# Binding the sheet edge of a SUEL-type lectin domain

An exposed β-sheet poses a twofold chemical problem: its greasy side chains need covering, and any polar group buried along with them needs a new hydrogen-bond partner. The site here, on a SUEL-type lectin domain-containing protein from Chelatococcus, combines aromatic residues, charged neighbours, an open strand edge and a proline-glycine loop.

Target sequence: MRSIRSTAAIAVAAAAGLLGPAAPVDAASCEASQPCIVVRQAQYGLPGGGGKTCSAYSSVSNLCLGRSSCEIKVNNELCGDPAPGSRKTLFVSWQCDPDNREYFDSVQEYATMTIACEAPR

Starting minibinder, 83 residues: QKELEKAKKFVRELEKASAEKFAAKGSRFEVIALIIQRIKKKAKSSTLARKDDGDPNKFLLRMPLIGSTEEVEEELNLPEEVQ

This is the structural model for those sequences.
Amino acid sequence: MRSIRSTAAIAVAAAAGLLGPAAPVDAASCEASQPCIVVRQAQYGLPGGGGKTCSAYSSVSNLCLGRSSCEIKVNNELCGDPAPGSRKTLFVSWQCDPDNREYFDSVQEYATMTIACEAPR
Amino acid sequence: QKELEKAKKFVRELEKASAEKFAAKGSRFEVIALIIQRIKKKAKSSTLARKDDGDPNKFLLRMPLIGSTEEVEEELNLPEEVQ
């Protein structure tokens, strides 16, 4: 008696580049089974500067749209320069859909903020 | 064990610094930014999250223990908001 089970083996063809990093492998994009970044707050400027801030919500949300990991260069391209002559800070809070826990980070101007969601444990 | 005690002491220091900043009329944004700056100076791979939606002043700090692959999660309480 012959029992034949056809298991569909998903062949993951890794096209290894010779020199280039495997840069945009889209591991940072959210898929149906990966959490997605949902930005909740984003402010850029001087934290104690009496309103010398601007909203980076649209810029940061667009950068992270459809992603489970996102790099945000902290500079005046986010929402302009609300405090000329001062080193500014980006503040971001986010959740990792479908989980609603709010996470927080802040990074100074001229650095890069990396926000990421991990699979729930 | 000794590293866990250091982590708890660090959280108490963060709470004290936040209280001092609020007493100096710092905003919530300023206080959280200060706390995050100190956390990153201590342990760059740490995370700060709100504990739950029911109390906006309660946070969870998850940080690696020095010399270990384990992480500790400690509750961090900010002062109540000024009304």
């Amino acid at each position: 008696m012959r029992s034949i089970r056809s298991t569909a083996a998903i062949a993951v063809a890794a096209a290894a580049g010779l020199l280039g990093p495997a840069a945009p492998v889209d591991a940072a994009s959210c898929e149906a089974s990966q959490p997605c970044i949902v930005v909740r707050q984003a402010q850029y400027g001087l934290p104690g500067g009496g309103g010398k801030t601007c909203s980076a919500y649209s810029s940061v949300s667009n950068l992270c749209l459809g992603r489970s990991s996102c790099e945000i260069k902290v500079n005046n391209e986010l929402c302009g320069d609300p405090a000329p002559g001062s080193r500014k800070t980006l503040f971001v809070s986010w959740q990792c859909d479908p989980d609603n826990r709010e996470y927080f980070d802040s990074v100074q101007e001229y650095a890069t903020m990396t926000i990421a969601c991990e699979a729930p444990r | 064990q000794k590293e866990l005690e250091k982590a708890k002491k660090f959280v108490r220091e963060l709470e004290k610094a936040s209280a001092e900043k609020f007493a100096a009329k710092g905003s919530r944004f300023e206080v959280i930014a200060l706390i995050i700056q100190r956390i990153k100076k201590k342990a760059k791979s740490s995370t700060l999250a709100r504990k739950d939606d029911g109390d906006p002043n309660k946070f969870l700090l998850r940080m690696p223990l020095i010399g270990s692959t384990e992480e500790v999660e400690e509750e961090l309480n900010l002062p109540e908001e000024v009304q």

All structures and binding outcomes below are computed, and none is measured.

Initially, the binder's helix 2 lays F29, I32, A33 and I36 across a surface that includes target P47, F91 and F104, while binder K40 forms a salt bridge with target D105. Strand 1 pairs with the target backbone through L48 and R50, and F59 on strand 2 rests against target F104. Each design modifies the incumbent, the best binder so far. Replacements always refer to the binder.

## Helix 2 and the binder's loops

With G26M+D52I, the predicted association seems to deteriorate sharply. Neither loop residue has a steady target contact beforehand, and the variant has no reliable bound pose, so the contacts do not explain the loss.

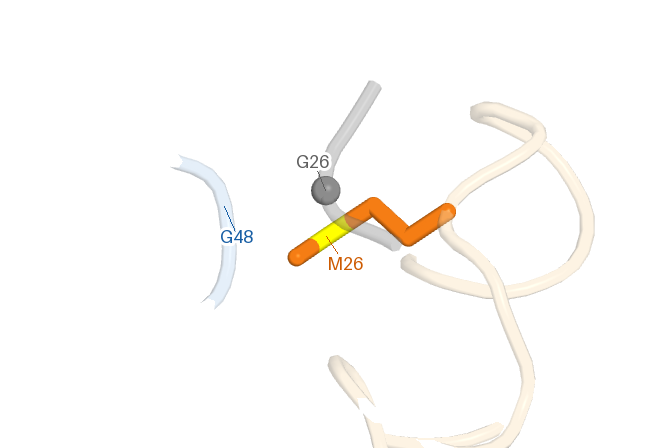
G26M near target G48, with the old side chain gray, the new one orange and target residues blue. Each close-up shows one of several predicted models, with close polar atoms joined by dashes; the text follows the consensus of the predictions, so the two can differ.

Should F29W+I32L be adopted, the target is expected to be held far more tightly. W29 covers the same target residues as the phenylalanine (Q43, P47, T53 and F91), and L32 still lies against F91 and F104. Nearby, binder A33 reaches F91, L34 reaches P47, and E30 trades packing on G48 for a hydrogen bond to its backbone. The broader indole and reshaped aliphatic neighbour plausibly seat the helix better, though their shares cannot be separated. This becomes the incumbent.

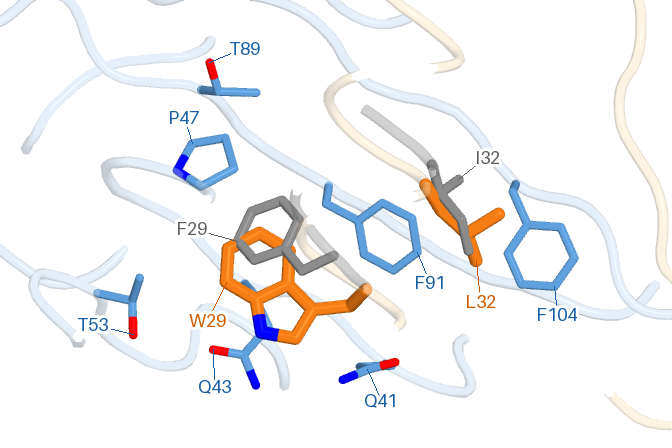
F29W+I32L among target Q41, Q43, P47, T53, T89, F91 and F104.

## Polar contacts and the strand edge

Against the incumbent, K40F+R50E loses heavily on predicted affinity. No credible pose emerges. The replacements remove the salt bridges from binder K40 to target D105 and from binder R50 to target E102. A glutamate at 50 would also face an acid, making repulsion a reasonable suspect.

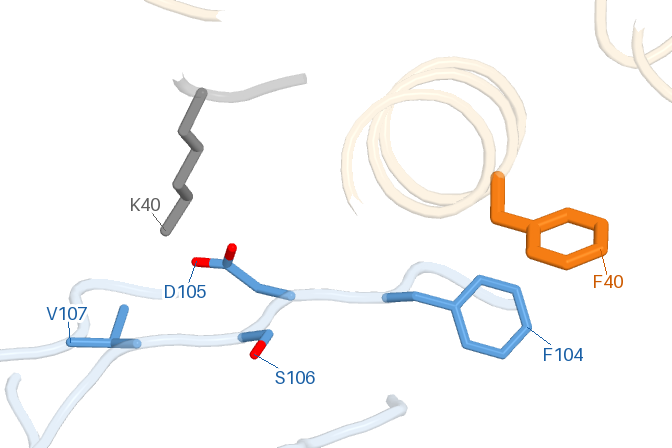
K40F laid onto the earlier pose, beside target F104, D105, S106 and V107.

With E30S+Q37E, modelled binding seems to weaken greatly. In the incumbent, E30 lies on target P47 and bonds to the G48 backbone, while Q37 hydrogen-bonds to target T89. Serine may be too short to maintain the loop contact, but with no dependable pose that remains a guess.

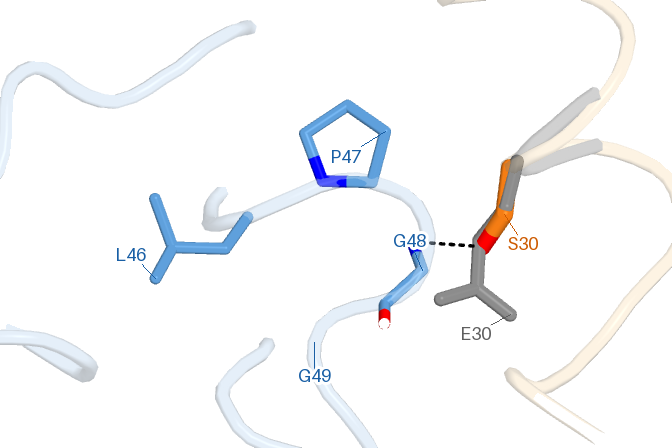
E30S beside target L46, P47, G48 and G49.

Adopting L48S+D53M is predicted to loosen the grip drastically. Binder L48 both pairs with the backbone of target F104 and packs against that residue, whereas D53 has no steady contact. The variant cannot be placed with confidence. Serine keeps the backbone groups but offers little hydrophobic cover, which may matter here.

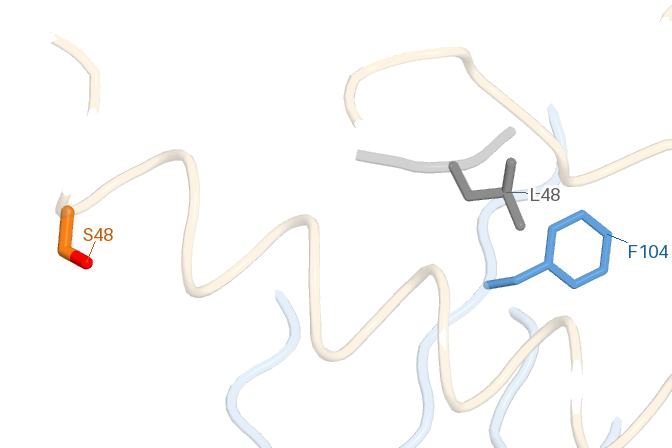
L48S laid onto the earlier pose, beside target F104.

The G26A+Q37R variant loses to the incumbent by a wide margin on computed affinity. It too lacks a trustworthy pose. G26 has no steady contact to lose, so one possibility is that a long, charged arginine fits poorly where glutamine meets target T89.

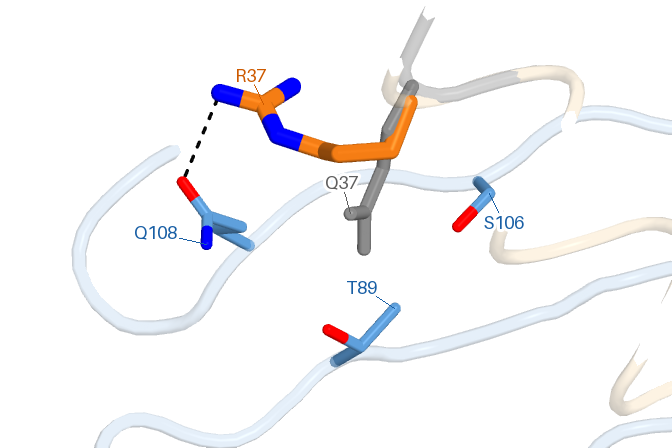
Q37R near target T89, S106 and Q108.

With E30A+L48Y, the predicted association seems to deteriorate badly. A30 still touches target P47 but cannot make the side-chain bond to G48. Y48 lies against target Y103 and D105, binder A49 takes over the backbone pairing with F104, and R50 loses its pairing with E102. This suggests a slipped strand register, which a new bond from Q37 to target S106 does not make up for.

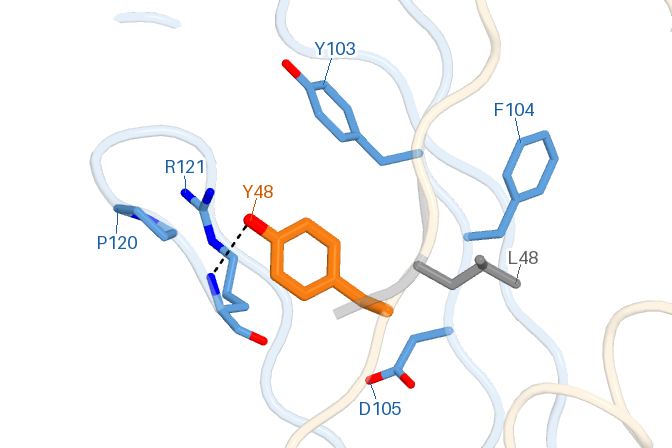
L48Y with the old binder laid onto the new pose, near target Y103, F104, D105, P120 and R121.

## Packing over target P47 and F104

Should L34M+F59G be adopted, the target is expected to be held far more weakly. Binder L34 ordinarily touches target P47, and F59 covers F104. No convincing pose survives. Methionine is a mild change, but glycine deletes an entire ring and favors strands poorly, so I would suspect F59G first.

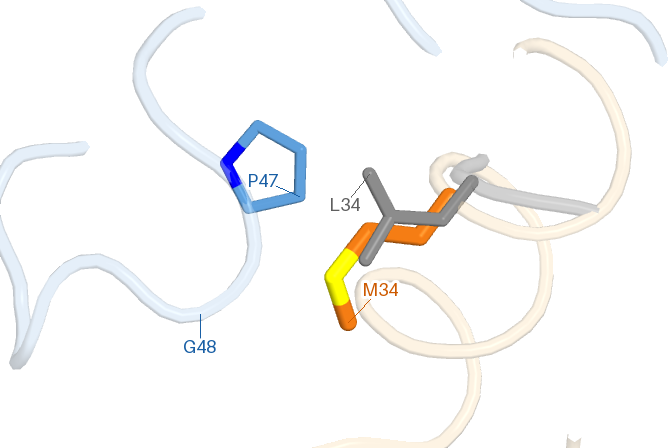
L34M beside target P47 and G48.

Against the incumbent, E30V+A33L falls far behind on predicted affinity. Valine cannot reproduce the bond from E30 to target G48, and leucine adds bulk where A33 sits close against P47 and F91. Crowding is plausible, although there is no reliable pose to show it.

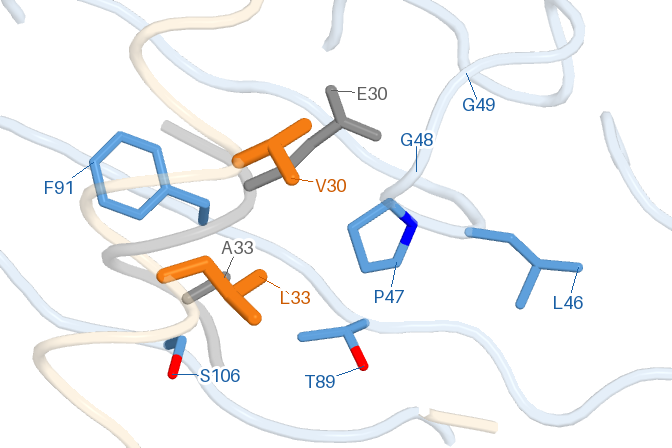
E30V+A33L among target L46, P47, G48, G49, T89, F91 and S106.

With L34Y+Q37H, modelled binding seems to weaken. Neither new ring finds a steady partner, so the contacts with target P47 and T89 at these positions disappear. Binder E30 also loses its bond to G48, and A33 leaves F91, suggesting that the helix sits less snugly.

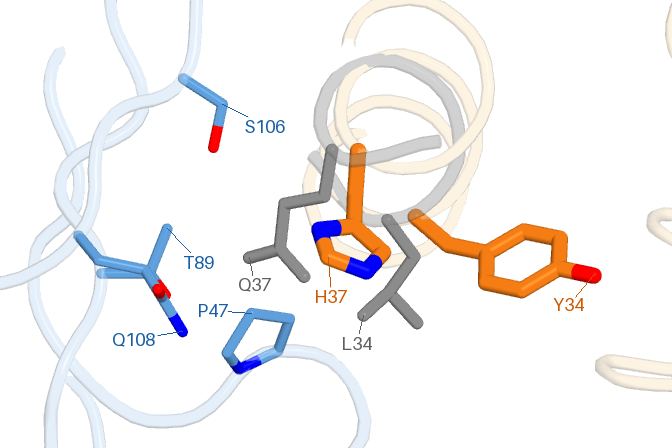
L34Y+Q37H near target P47, T89, S106 and Q108.

## Around the rim of the interface

If I36M+K40N is adopted, the target is predicted to be held about equally tightly. M36 keeps contact with target D105 and S106 but loses F104. N40 substitutes a neutral hydrogen bond for the D105 salt bridge and still bonds to the S106 backbone. A positive charge at 40 therefore looks optional. Ties leave the incumbent in place.

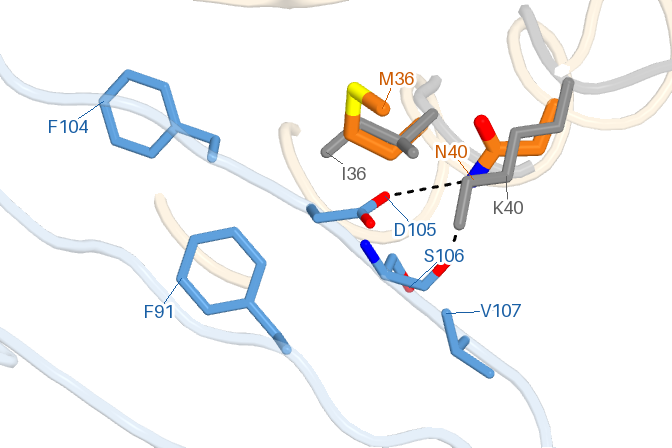
I36M+K40N beside target F91, F104, D105, S106 and V107.

Against the incumbent, G26M+P64T wins on predicted affinity and takes its place. M26 rests on target G48, where the glycine made no steady contact, and binder D53 gains a hydrogen bond to target N100. Like the proline, T64 has no steady target contact, so any contribution from it is probably indirect. G26M also appeared in the first design, which shifts suspicion there toward D52I, although the backgrounds differ.

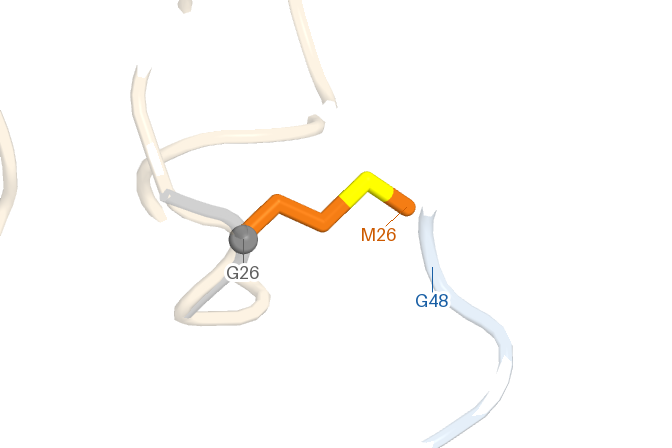
G26M beside target G48, with the old binder laid onto the new pose.

With L48M+A49Y, the predicted association seems to hold. M48 keeps the backbone pairing with target F104 but loses the packing, and Y49 touches R101 and Y103 as alanine did. Binder K51 loses its bond to R101, and binder R62 approaches that like charge. Unlike the design containing L48Y, this one stays in register.

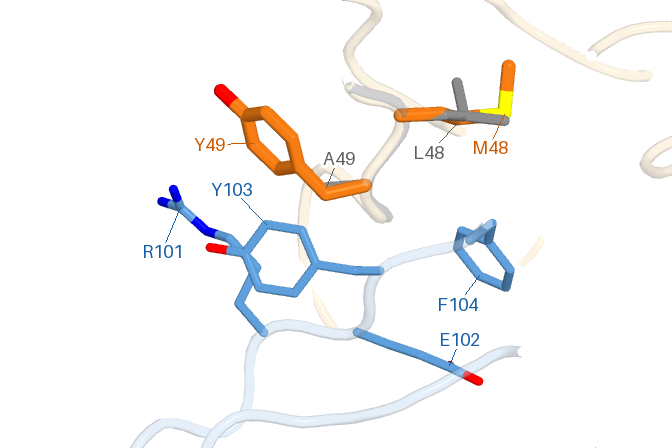
L48M+A49Y along target R101, E102, Y103 and F104.

Should M26L+T47M be adopted, the grip is expected to stay much the same. L26 still covers target G48, and binder M47 meets Y103 just as threonine did. Both spots appear to accept different side-chain shapes.

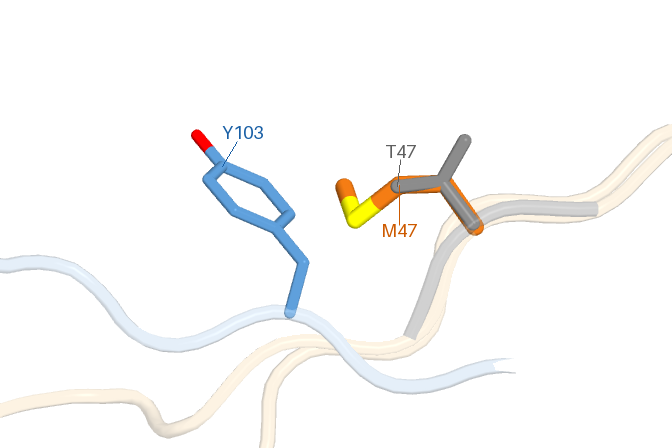
T47M beside target Y103.

Against the incumbent, E30F+F59Y loses on computed affinity. Y59 still covers target F104. F30 touches P47 but cannot bond to the G48 backbone, and binder A33 loses contact with P47. Every design replacing E30 has fared worse, which points to that residue, although each carried a second change.

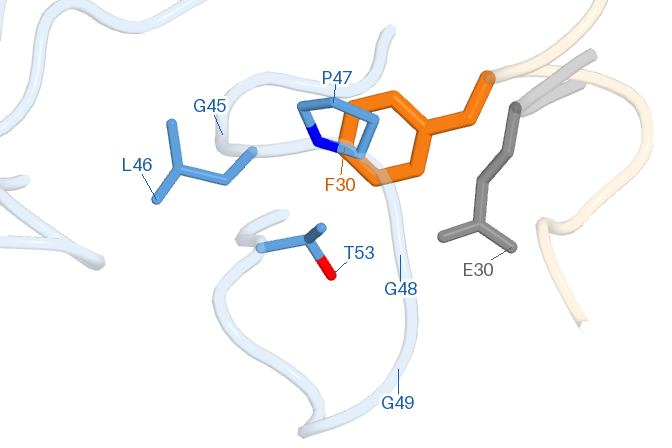
E30F near target G45, L46, P47, G48, G49 and T53.

With Q37E+L60G, modelled binding seems to hold steady. E37 gives up the bond to target T89 and only grazes Q108. G60 loses a marginal contact with target R101, and binder K51 loses its bond there. The T89 bond thus looks dispensable, making E30S the likelier cause of the earlier E30S+Q37E loss.

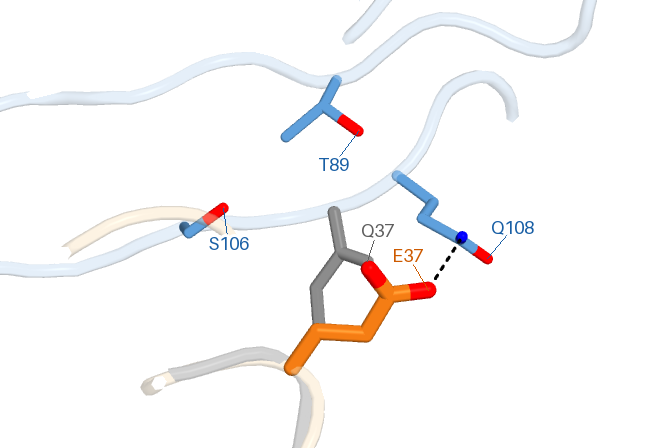
Q37E near target T89, S106 and Q108.

Adopting M26F+K40R is predicted to leave the target held about as tightly. F26 rests on target G48, and R40 reproduces both the D105 salt bridge and the S106 backbone bond. The larger side chains find no new partners.

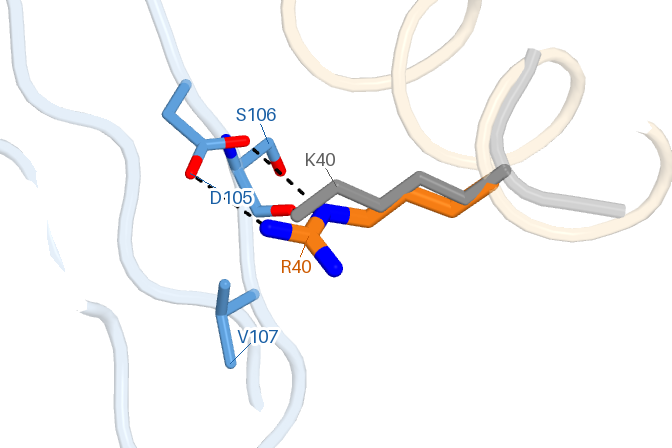
K40R beside target D105, S106 and V107.

The K40I+T47I variant ties with the incumbent on predicted affinity. I47 keeps the contact with target Y103, while I40 abandons both polar interactions and merely brushes S106. Binder R62 also comes near the like-charged target R121. Since position 40 tolerates even this, R50E looks the stronger suspect in K40F+R50E, though phenylalanine's bulk is not ruled out.

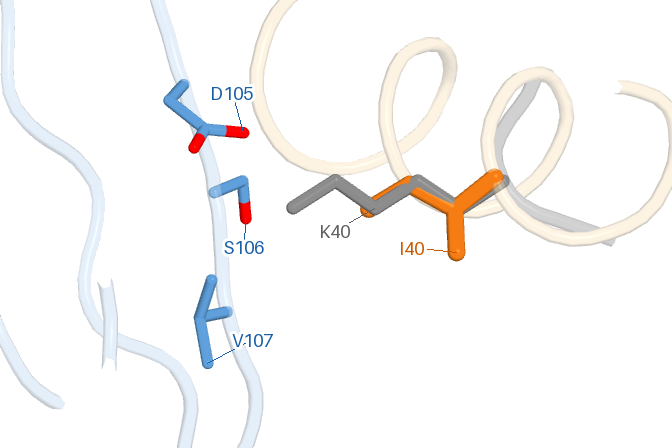
K40I beside target D105, S106 and V107.

With L34E+K51L, the predicted association seems unchanged. E34 still touches target P47, presumably through its methylenes, and L51 keeps the bond to R101, which uses the binder's backbone. Binder Q37 switches from target T89 to S106 at no apparent net cost.

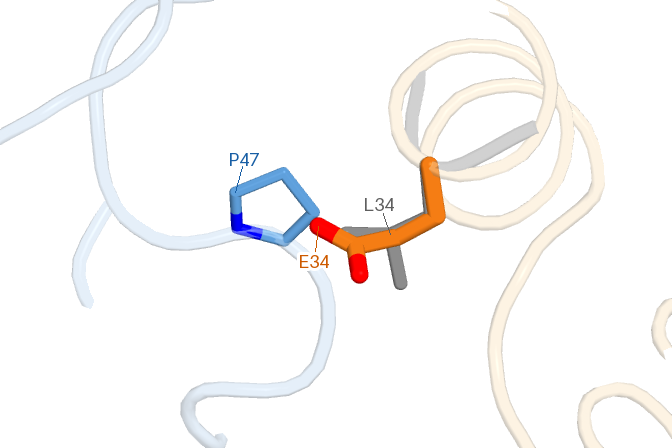
L34E beside target P47.

## What this surface asks of a binder

The best design carries F29W+I32L and G26M+P64T. Its modelled interface is confident, and it is predicted to bind far better than the start.

Final sequence: QKELEKAKKFVRELEKASAEKFAAKMSRWEVLALIIQRIKKKAKSSTLARKDDGDPNKFLLRMTLIGSTEEVEEELNLPEEVQ

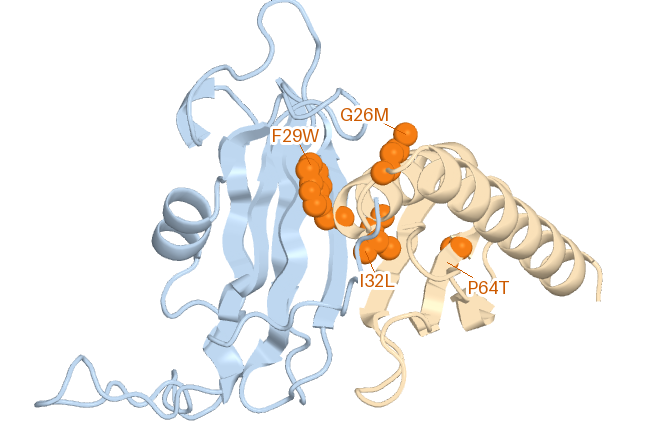
The final complex, with the target pale blue, the binder pale orange and side chains that differ from the start as orange spheres.

The predictions favor a closely fitted helix over target P47, F91 and F104, with tryptophan at binder position 29, leucine at 32 and a small residue at 33. At the target's G48, they favor glutamate at 30 bonding to the backbone and a hydrophobic residue at 26, where methionine, leucine and phenylalanine all serve.

Along the sheet edge, they favor leucine or methionine at 48 with the strand pairing in register, arginine at 50 facing target E102, and an aromatic ring at 59 over F104. Binder positions 40, 47, 49 and 51 look more permissive, while 34 and 37 accept glutamate.

The changes to avoid are replacing E30, enlarging A33, reversing the charge at 50, putting serine or tyrosine at 48 and stripping the ring from 59. Designs containing D52I, Q37R or L34Y+Q37H also fare worse in the models. Because replacements always came in pairs, each of these single-position preferences is an inference.